# Fitting a nanobody to a SpoIIAA-like protein

A binder that settles against helices bearing both greasy and charged side chains has a chemical problem: it must cover the nonpolar surface without stranding polar groups away from water. Here the target is a SpoIIAA-like protein from Chryseolinea, and the binder is a nanobody. All structures and binding outcomes come from computer prediction, not from experiment.

Target sequence: MPHIYTLRQDADEILVVDYTGCNEAQMMQLATKFRELIQTRSEPVLAMAIFNDRTYVTPTFMRHAEKESGAVMPLLEKVAFVGLSTTKRIILQGYNILFGRTFQPFETQEEAIRYLVDRSQSDKKSPY

Starting nanobody: EVQLVESGGGLVQAGGSLRLSCVASGITSDDRLMAWYRQPPGNERDWVATIVLEHTESADSVKGRFTVSRDNAKNTLYLQMNSLEPEDTATYYCWDFIEEIWGQGTLVTVSS

The two are predicted to dock like this:
């Protein structure tokens, strides 16, 4: 099962990284690979990251992922997170404030996809 | 210069308790995301617990037995370890999210 792939939703392409079933080292490698893939794109990217209850999101992974996303911030149009626990959603809110991000959590992929393909004024909310 | 210094490790019997300390210098530990990790002999470091603001989270293997807290006046992070098991034997490290630094570690040995 590929951990990095694309989804097509009508005219939109969503880049997906699926962290489920991965240990910390694998998650860090995936975050780096995902950043490299984003850098190959000529258009702004819609991104979705997938977790579940068994995905071990560690602080060192979070720091690594923050640095990777920061490196490609101008290329990211919208980012959605799926399957974060309640505690991790609280940590994501703190992360958004600390680093000036607008990353949004969702319970389902369907909700995340609807957010990602919504063409309203989402890119103007970043303090960046 | 930012430094983290752990202390409080030692030899303890299974079922016992121990409190670890991590004194931070060169930063204020207020509000920061900080964490405890442990490295069992011959194994990689494993996440144990995280604190950010007032919020805490612990690994499933230690949930209900270990509690992370901090004392801002002393610039110190704590790990209270209760109901210790031989599997908890490890070198325990504290870690800071912003500076990405580790302490030197403190050894905890739990005898059966």
């Amino acid at each position: 099962m590929p951990h990095i792939y694309t989804l097509r939703q009508d005219a939109d392409e969503i880049l997906v990284v699926d962290y489920t079933g991965c240990n910390e080292a694998q998650m860090m490698q995936l975050a780096t690979k995902f950043r490299e893939l984003i850098q190959t794109r000529s258009e702004p990217v819609l991104a979705m990251a997938i977790f579940n209850d068994r995905t071990y999101v560690t602080p060192t992974f979070m720091r690594h992922a923050e640095k990777e996303s920061g490196a490609v911030m101008p290329l990211l149009e919208k980012v959605a997170f799926v399957g974060l626990s309640t505690t991790k959603r609280i940590i994501l809110q703190g992360y958004n404030i600390l680093f000036g991000r607008t990353f949004q959590p969702f319970e389902t992929q369907e909700e995340a996809i609807r957010y990602l393909v919504d063409r309203s004024q989402s890119d103007k909310k970043s303090p960046y | 210069e930012v430094q983290l210094v752990e202390s409080g490790g030692g030899l303890v019997q299974a079922g016992g308790s121990l409190r670890l300390s991590c004194v931070a210098s060169g930063i204020t530990s207020d509000d920061r995301l900080m964490a405890w990790y442990r490295q069992p002999p011959g194994n990689e470091r494993d996440w144990v617990a995280t604190i950010v603001l007032e919020h805490t989270e612990s690994a499933d293997s230690v949930k209900g037995r270990f509690t992370v807290s901090r004392d801002n006046a002393k610039n110190t992070l704590y790990l209270q370890m209760n109901s210790l098991e031989p599997e908890d034997t490890a070198t325990y490290y504290c870690w800071d999210f912003i500076e990405e630094i580790w302490g030197q570690g403190t050894l905890v040995t739990v005898s059966s």

Numbering runs sequentially along each chain, not by an antibody scheme. Residues belong to the nanobody unless marked as the target's. Each mutant is built on, and compared with, the working design, the best so far.

## 1. L33H/T56I/A59D

L33, in CDR1, rests on target P59, while T56 and A59, in CDR2, graze target T87 and Y56 respectively. With these changes, predicted binding drops. H33 only brushes target P59 and L98, and the other two make no lasting contact. Histidine may be too polar for this spot.

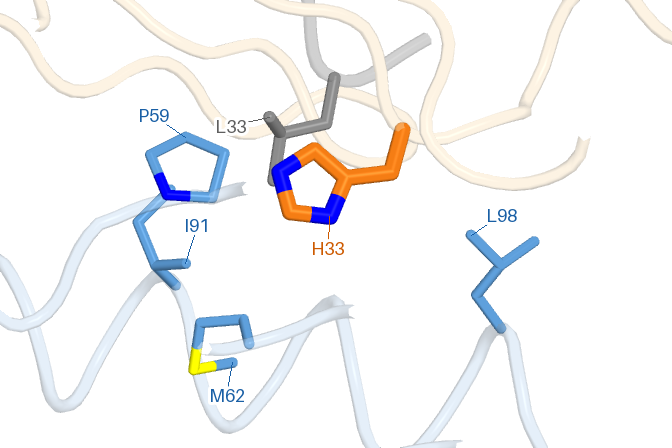
L33H near target P59, M62, I91 and L98, with the old side chain gray, the new one orange and target residues blue. These views use one predicted model apiece and draw its polar contacts as dashes; the description keeps to bonds found in a majority of the models.

## 2. A35L/W95N/E100Y

A35, in CDR1, touches target P59. In CDR3, W95 covers target P59, T60 and R63, and E100 forms a salt bridge with target K67. The predicted outcome is a large loss of affinity. No reliable binding arrangement emerges. Crowding, a lost ring and a lost charge could each contribute.

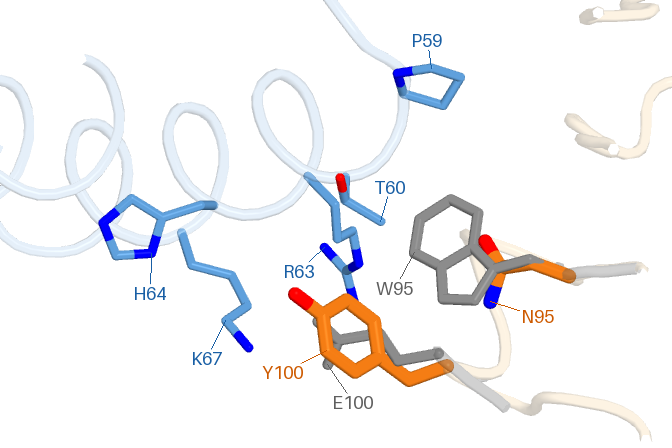
E100Y and W95N, overlaid on the working design's pose, near target P59, T60, R63 and K67.

## 3. T50M/W95Y/F97W

T50, in CDR2, shares target P59 with W95. F97, in CDR3, lies against target M62, R63 and F99, and its backbone hydrogen-bonds to that arginine. If these changes were made, binding would probably be compromised. M50 and W97 gain contacts, but Y95 holds none steadily, A35 and Y37 lose packing, and I98 loses its backbone bond to target R63. The new contacts apparently cannot pay for the old.

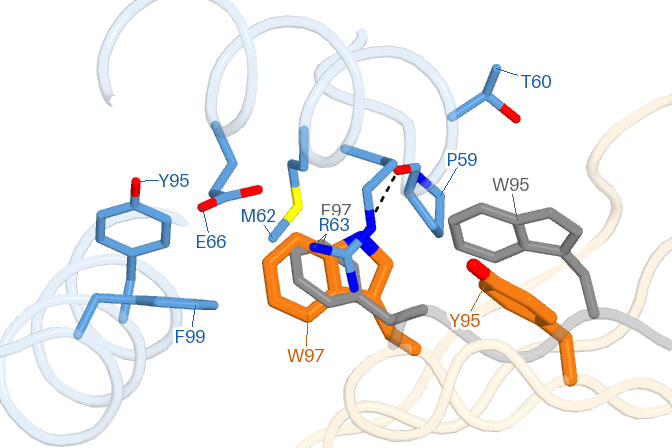
F97W and W95Y near target P59, T60, M62 and R63.

## 4. E57L/I98L

E57, in CDR2, sits against target T87 and forms a salt bridge with target K88. I98, in CDR3, binds target R63 through its backbone. Modelled binding falls sharply, and the complex has no dependable geometry. Leucine cannot pair with lysine, which makes position 57 the likelier culprit.

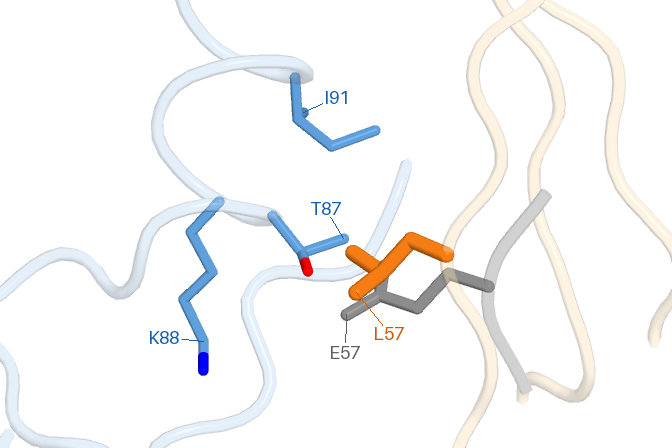
E57L near target T87, K88 and I91.

## 5. F97L

This change alone replaces the ring lying against target M62, R63 and F99. The prediction is a large loss of affinity. L97 touches target R63, Y95 and F99 but misses M62. Although Y37 gains a hydrogen bond to target E24, residues 97 and 98 both lose their backbone bonds to target R63. Branched leucine may push the loop out of position.

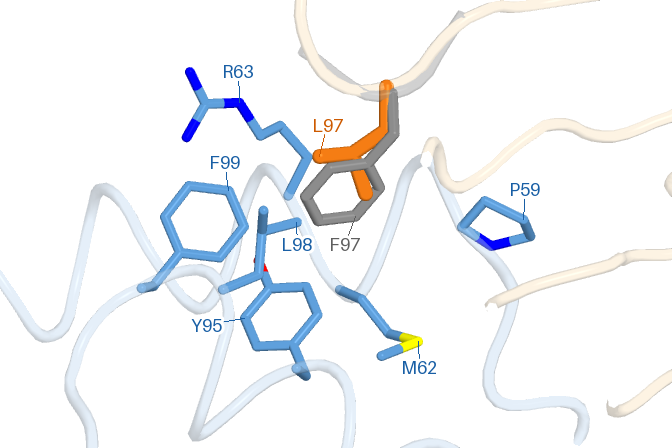
F97L near target M62, R63, Y95 and F99.

## 6. V52T/F97L/I98T

V52, in CDR2, touches target I91, while F97 and I98 hold target R63 by their backbones. Binding would probably be severely compromised. The mutant finds no convincing placement. F97L is already costly alone, so little can be learned about the threonines.

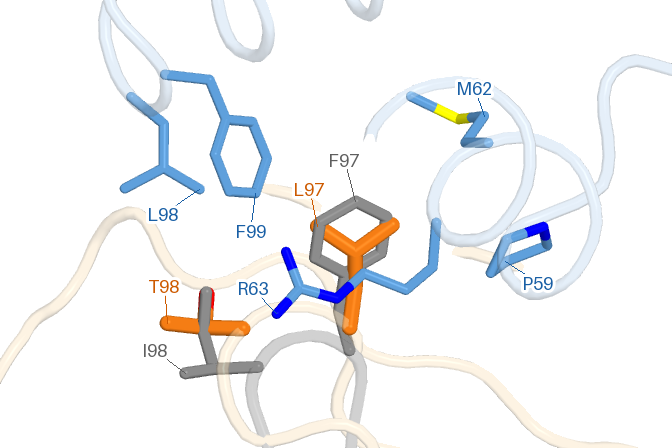
F97L and I98T near target M62, R63 and F99.

## 7. L33F/T56I

L33 rests on target P59, and T56 skims target T87. Predicted binding rises, and this becomes the working design. F33 reaches target M62 and L98, while I56 only grazes target T87 and I91. The larger nonpolar ring plausibly drives the gain, though neither change is tried alone.

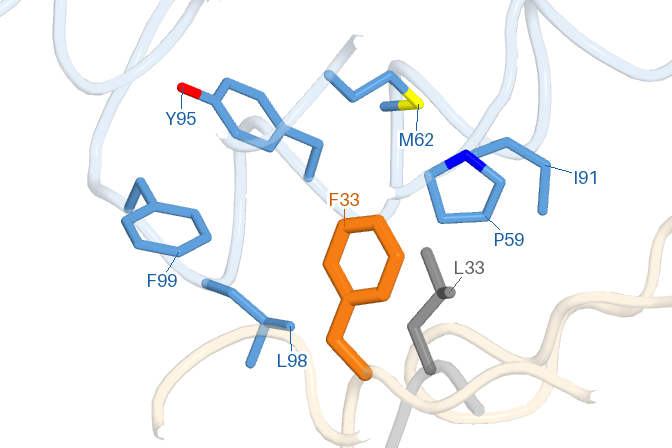
L33F near target P59, M62 and L98.

## 8. R32I/F33K

In CDR1, R32 leans on target L98, and F33 on target M62 and L98. The computed outcome is a steep loss of affinity, with no trustworthy model of the complex. Burying lysine's charge among greasy residues is a likely cost, and losing the arginine may add to it.

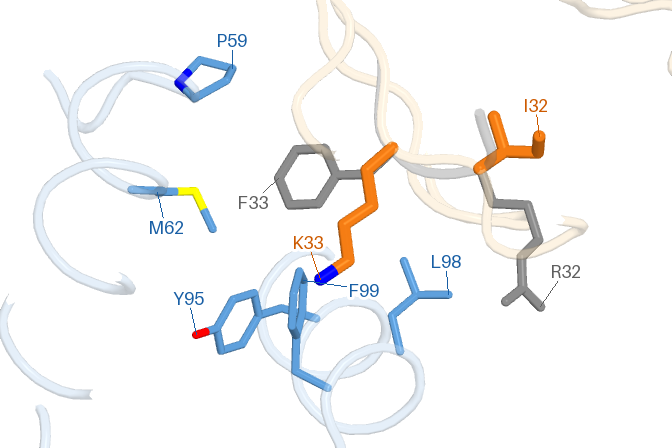
F33K and R32I, overlaid on the working design's pose, near target M62 and L98.

## 9. E57L/W95L/E100Y

E57 pairs with target K88, E100 pairs with target R63 and K67, and W95 covers target P59, T60 and R63. Binding would probably be much weaker. No clear docking position remains. Two acids and a broad ring go together, so the blame cannot be divided.

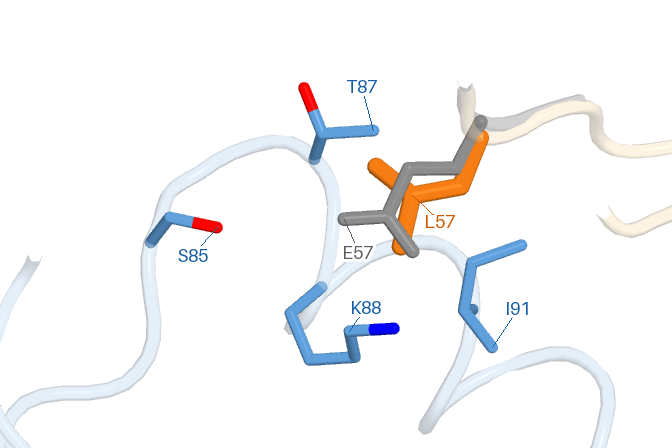
E57L, overlaid on the working design's pose, near target T87, K88 and I91.

## 10. E57D

E57 touches target T87 and I91 as well as pairing with target K88. With the acid one carbon shorter, predicted binding rises, and the change is kept. D57 retains those contacts and adds a hydrogen bond to target T87. The shorter side chain seems to place its carboxylate where it serves both polar partners.

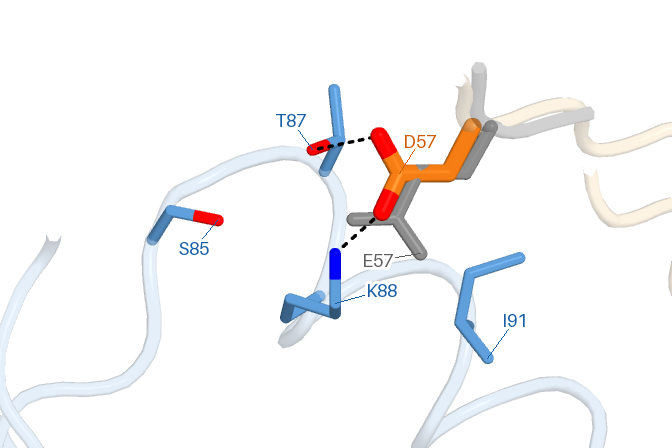
E57D near target T87, K88 and I91.

## 11. E100R

E100 lies against target R63 and pairs with target K67. The predicted outcome is a large loss of affinity. The mutant has no settled position on the target, probably because a positive charge facing two others turns attraction into repulsion.

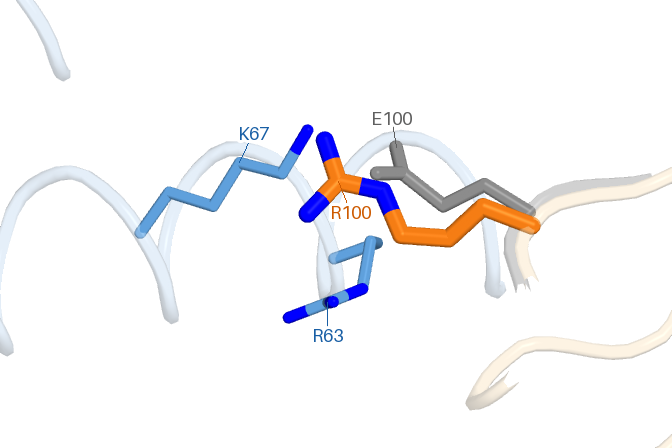
E100R, overlaid on the working design's pose, near target R63 and K67.

## 12. D57F

D57 bonds to target T87 and K88. With phenylalanine here, binding would probably be badly compromised. The prediction offers no credible arrangement. A bulky ring can make neither polar interaction, and nearby target I91 apparently offers too little in return.

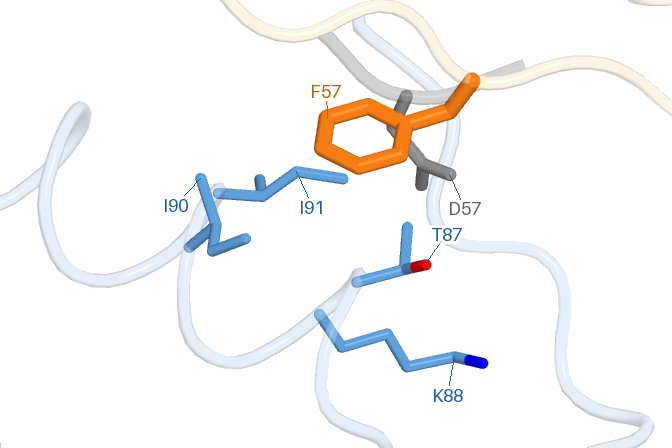
D57F near target T87, K88, I90 and I91.

## 13. H55F/F97Y/I98L

H55, in CDR2, touches only target I90. F97 contacts target M62, R63, Y95 and F99, and I98 contacts target R63 and F99. Modelled binding rises, and all three changes join the working design. F55 spreads across target I90, Q93, G94 and I97, Y97 adds a hydrogen bond to target E66, and L98 keeps its predecessor's contacts. F33 also gains target F99. Wider packing and the new bond may both help, but no change is isolated.

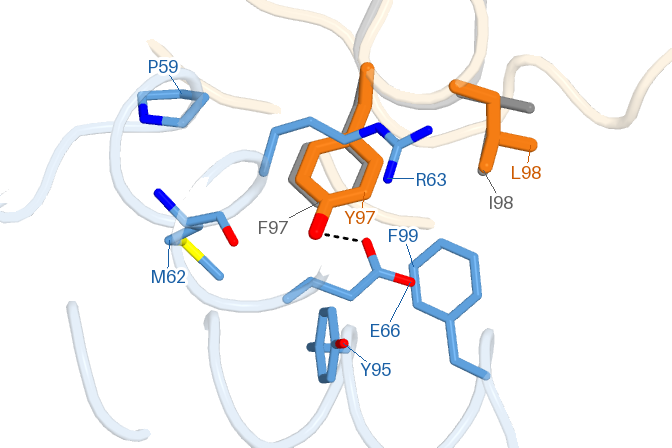
F97Y and I98L near target M62, R63, E66 and F99.

## 14. R32K/F33W/A59K

R32 and A59 just brush target L98 and Y56 respectively, while F33 sits on target P59, M62 and F99. The predicted outcome is a loss of affinity. K32 rests on target L98, K59 finds no steady partner, and W33 trades target P59 for I91, Y95 and L98. These broader contacts do not explain the decline.

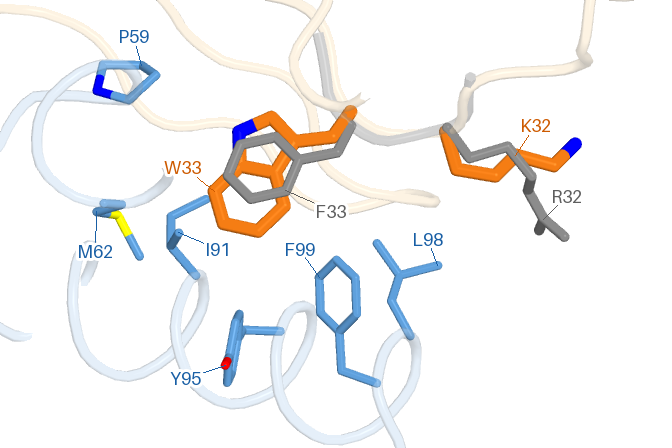
F33W and R32K near target P59, M62, Y95, L98 and F99.

## 15. Y97G

Y97 lies against target M62, R63 and F99 and hydrogen-bonds to target E66. Without its side chain, binding would probably be about the same, so the working design stands. G97 keeps the backbone bond to target R63, and F33 now touches that arginine, while F55 slips off target I97. Since F97L lost this bond, backbone placement may matter more than the ring, although the two mutants have different backgrounds.

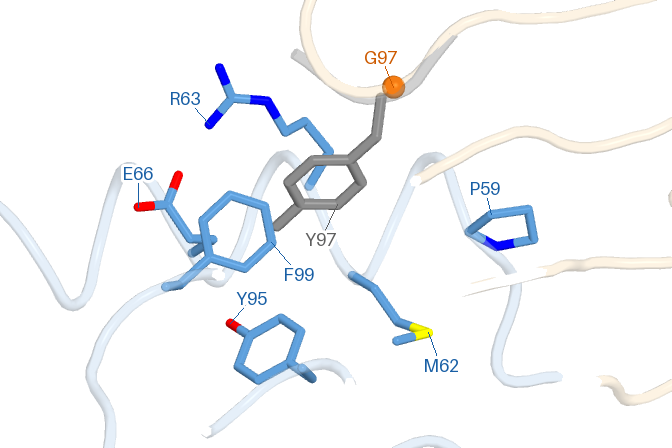
Y97G near target M62, R63, E66 and F99.

## 16. F33V/T50S/L98P

F33 contacts target P59, M62 and F99, T50 contacts target P59 and I91, and L98 contacts target R63 and F99. Predicted binding stays roughly level, and the changes are not kept. V33 and S50 still touch target P59, while P98 has no steady contact. V52 and F55 lose some packing, but V33 and V52 reach target Y95 and the D60 backbone bonds to target Y56, which may compensate.

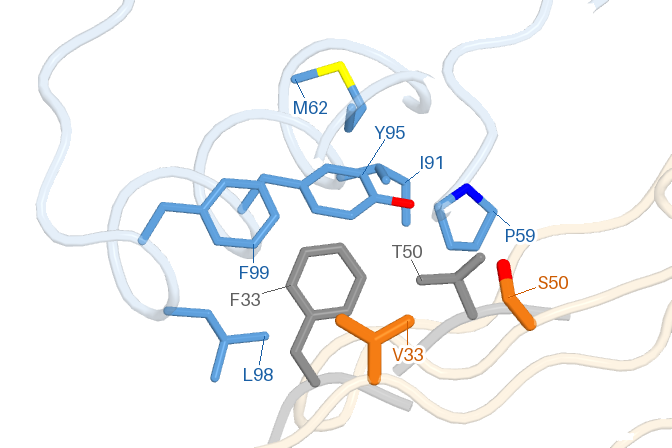
F33V and T50S near target P59, M62, I91 and Y95.

## 17. L98P

L98 touches target F99 and binds target R63 through its backbone. The prediction is essentially no change in affinity, and leucine stays. P98 gives up the packing but here keeps the backbone bond, as proline's carbonyl can still accept one. Y97 gains target Y95. The side chain at 98 seems to contribute little.

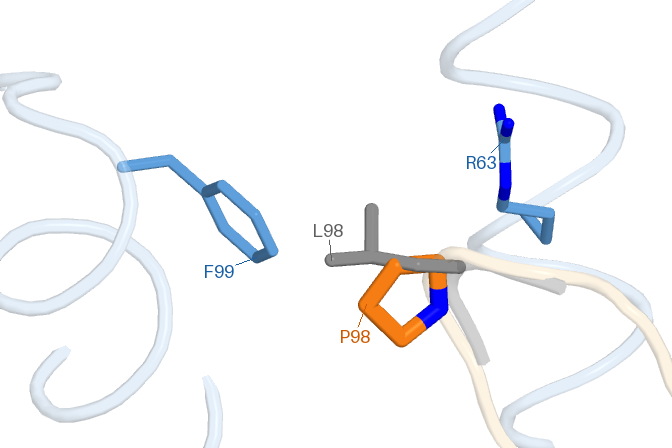
L98P near target R63 and F99.

## 18. F55L/L98G

F55 spans target I90, Q93, G94 and I97, and L98 meets target R63 and F99. Binding would probably be little affected, leaving the working design as it is. L55 keeps only target I90, G98 scarcely reaches target R63, and Y97 gains target Y95. The lost contacts appear dispensable in this setting.

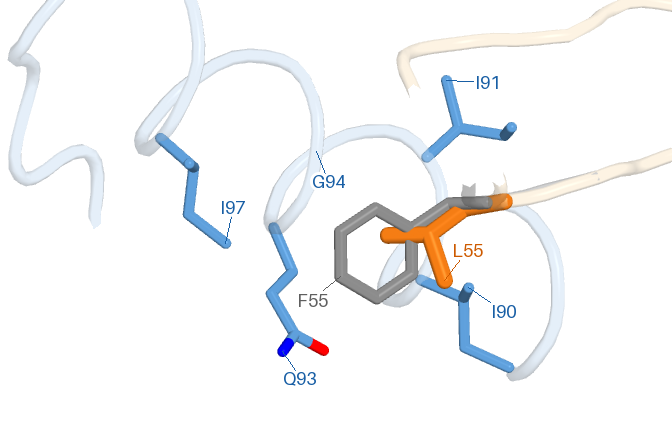
F55L near target I90, Q93, G94 and I97.

## 19. D57H

D57 hydrogen-bonds to target T87, touches target I91 and pairs with target K88. Predicted binding drops. H57 keeps the first two interactions and Y97 gains target Y95, but the salt bridge is gone. This points to the negative charge as a key contribution at position 57.

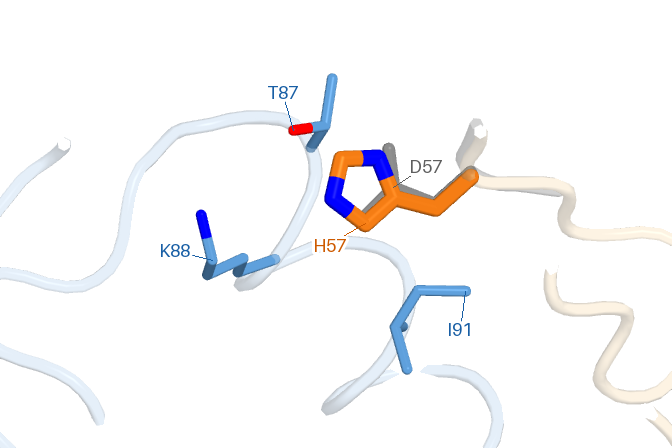
D57H near target T87, K88 and I91.

## What this target asks of a binder

The best design is mutant 13, carrying L33F/H55F/T56I/E57D/F97Y/I98L. Its interface is confidently modelled, and its predicted binding is far better than at the start.

Final nanobody: EVQLVESGGGLVQAGGSLRLSCVASGITSDDRFMAWYRQPPGNERDWVATIVLEFIDSADSVKGRFTVSRDNAKNTLYLQMNSLEPEDTATYYCWDYLEEIWGQGTLVTVSS

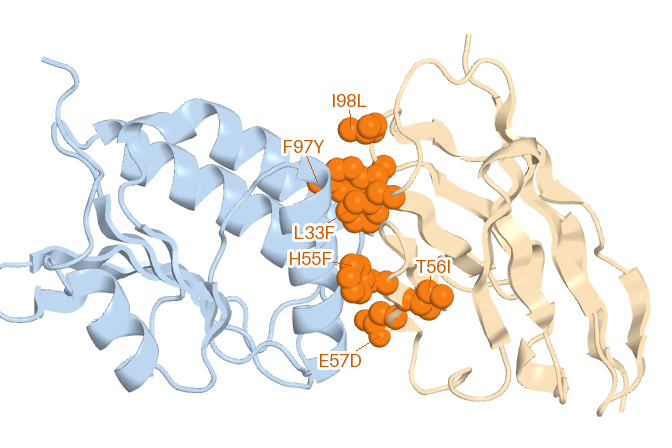
The whole final complex, with the target pale blue, the nanobody pale orange and the side chains that differ from the start as orange spheres.

The predictions favor a nonpolar center flanked by two acids. Aspartate is preferred at 57, facing target T87 and K88, and glutamate at 100, facing target R63 and K67. Between them, target P59 and T60 are enclosed by F33, A35, T50 and W95, along with framework residues Y37, W47 and W102, which are never varied. Position 33 suits a nonpolar side chain, with phenylalanine in the best design and valine tolerated in one combination. Tryptophan at 95 looks worth keeping, although it is only ever replaced alongside other changes.

CDR3 seems best placed with its backbone bonded to target R63. Beyond that, the predictions leave some freedom, accepting tyrosine or glycine at 97, leucine, proline or glycine at 98, and phenylalanine or leucine at 55. They disfavor removing the acid at 57, reversing the charge at 100, placing leucine at 97 and, less certainly, putting a polar or charged side chain at 33.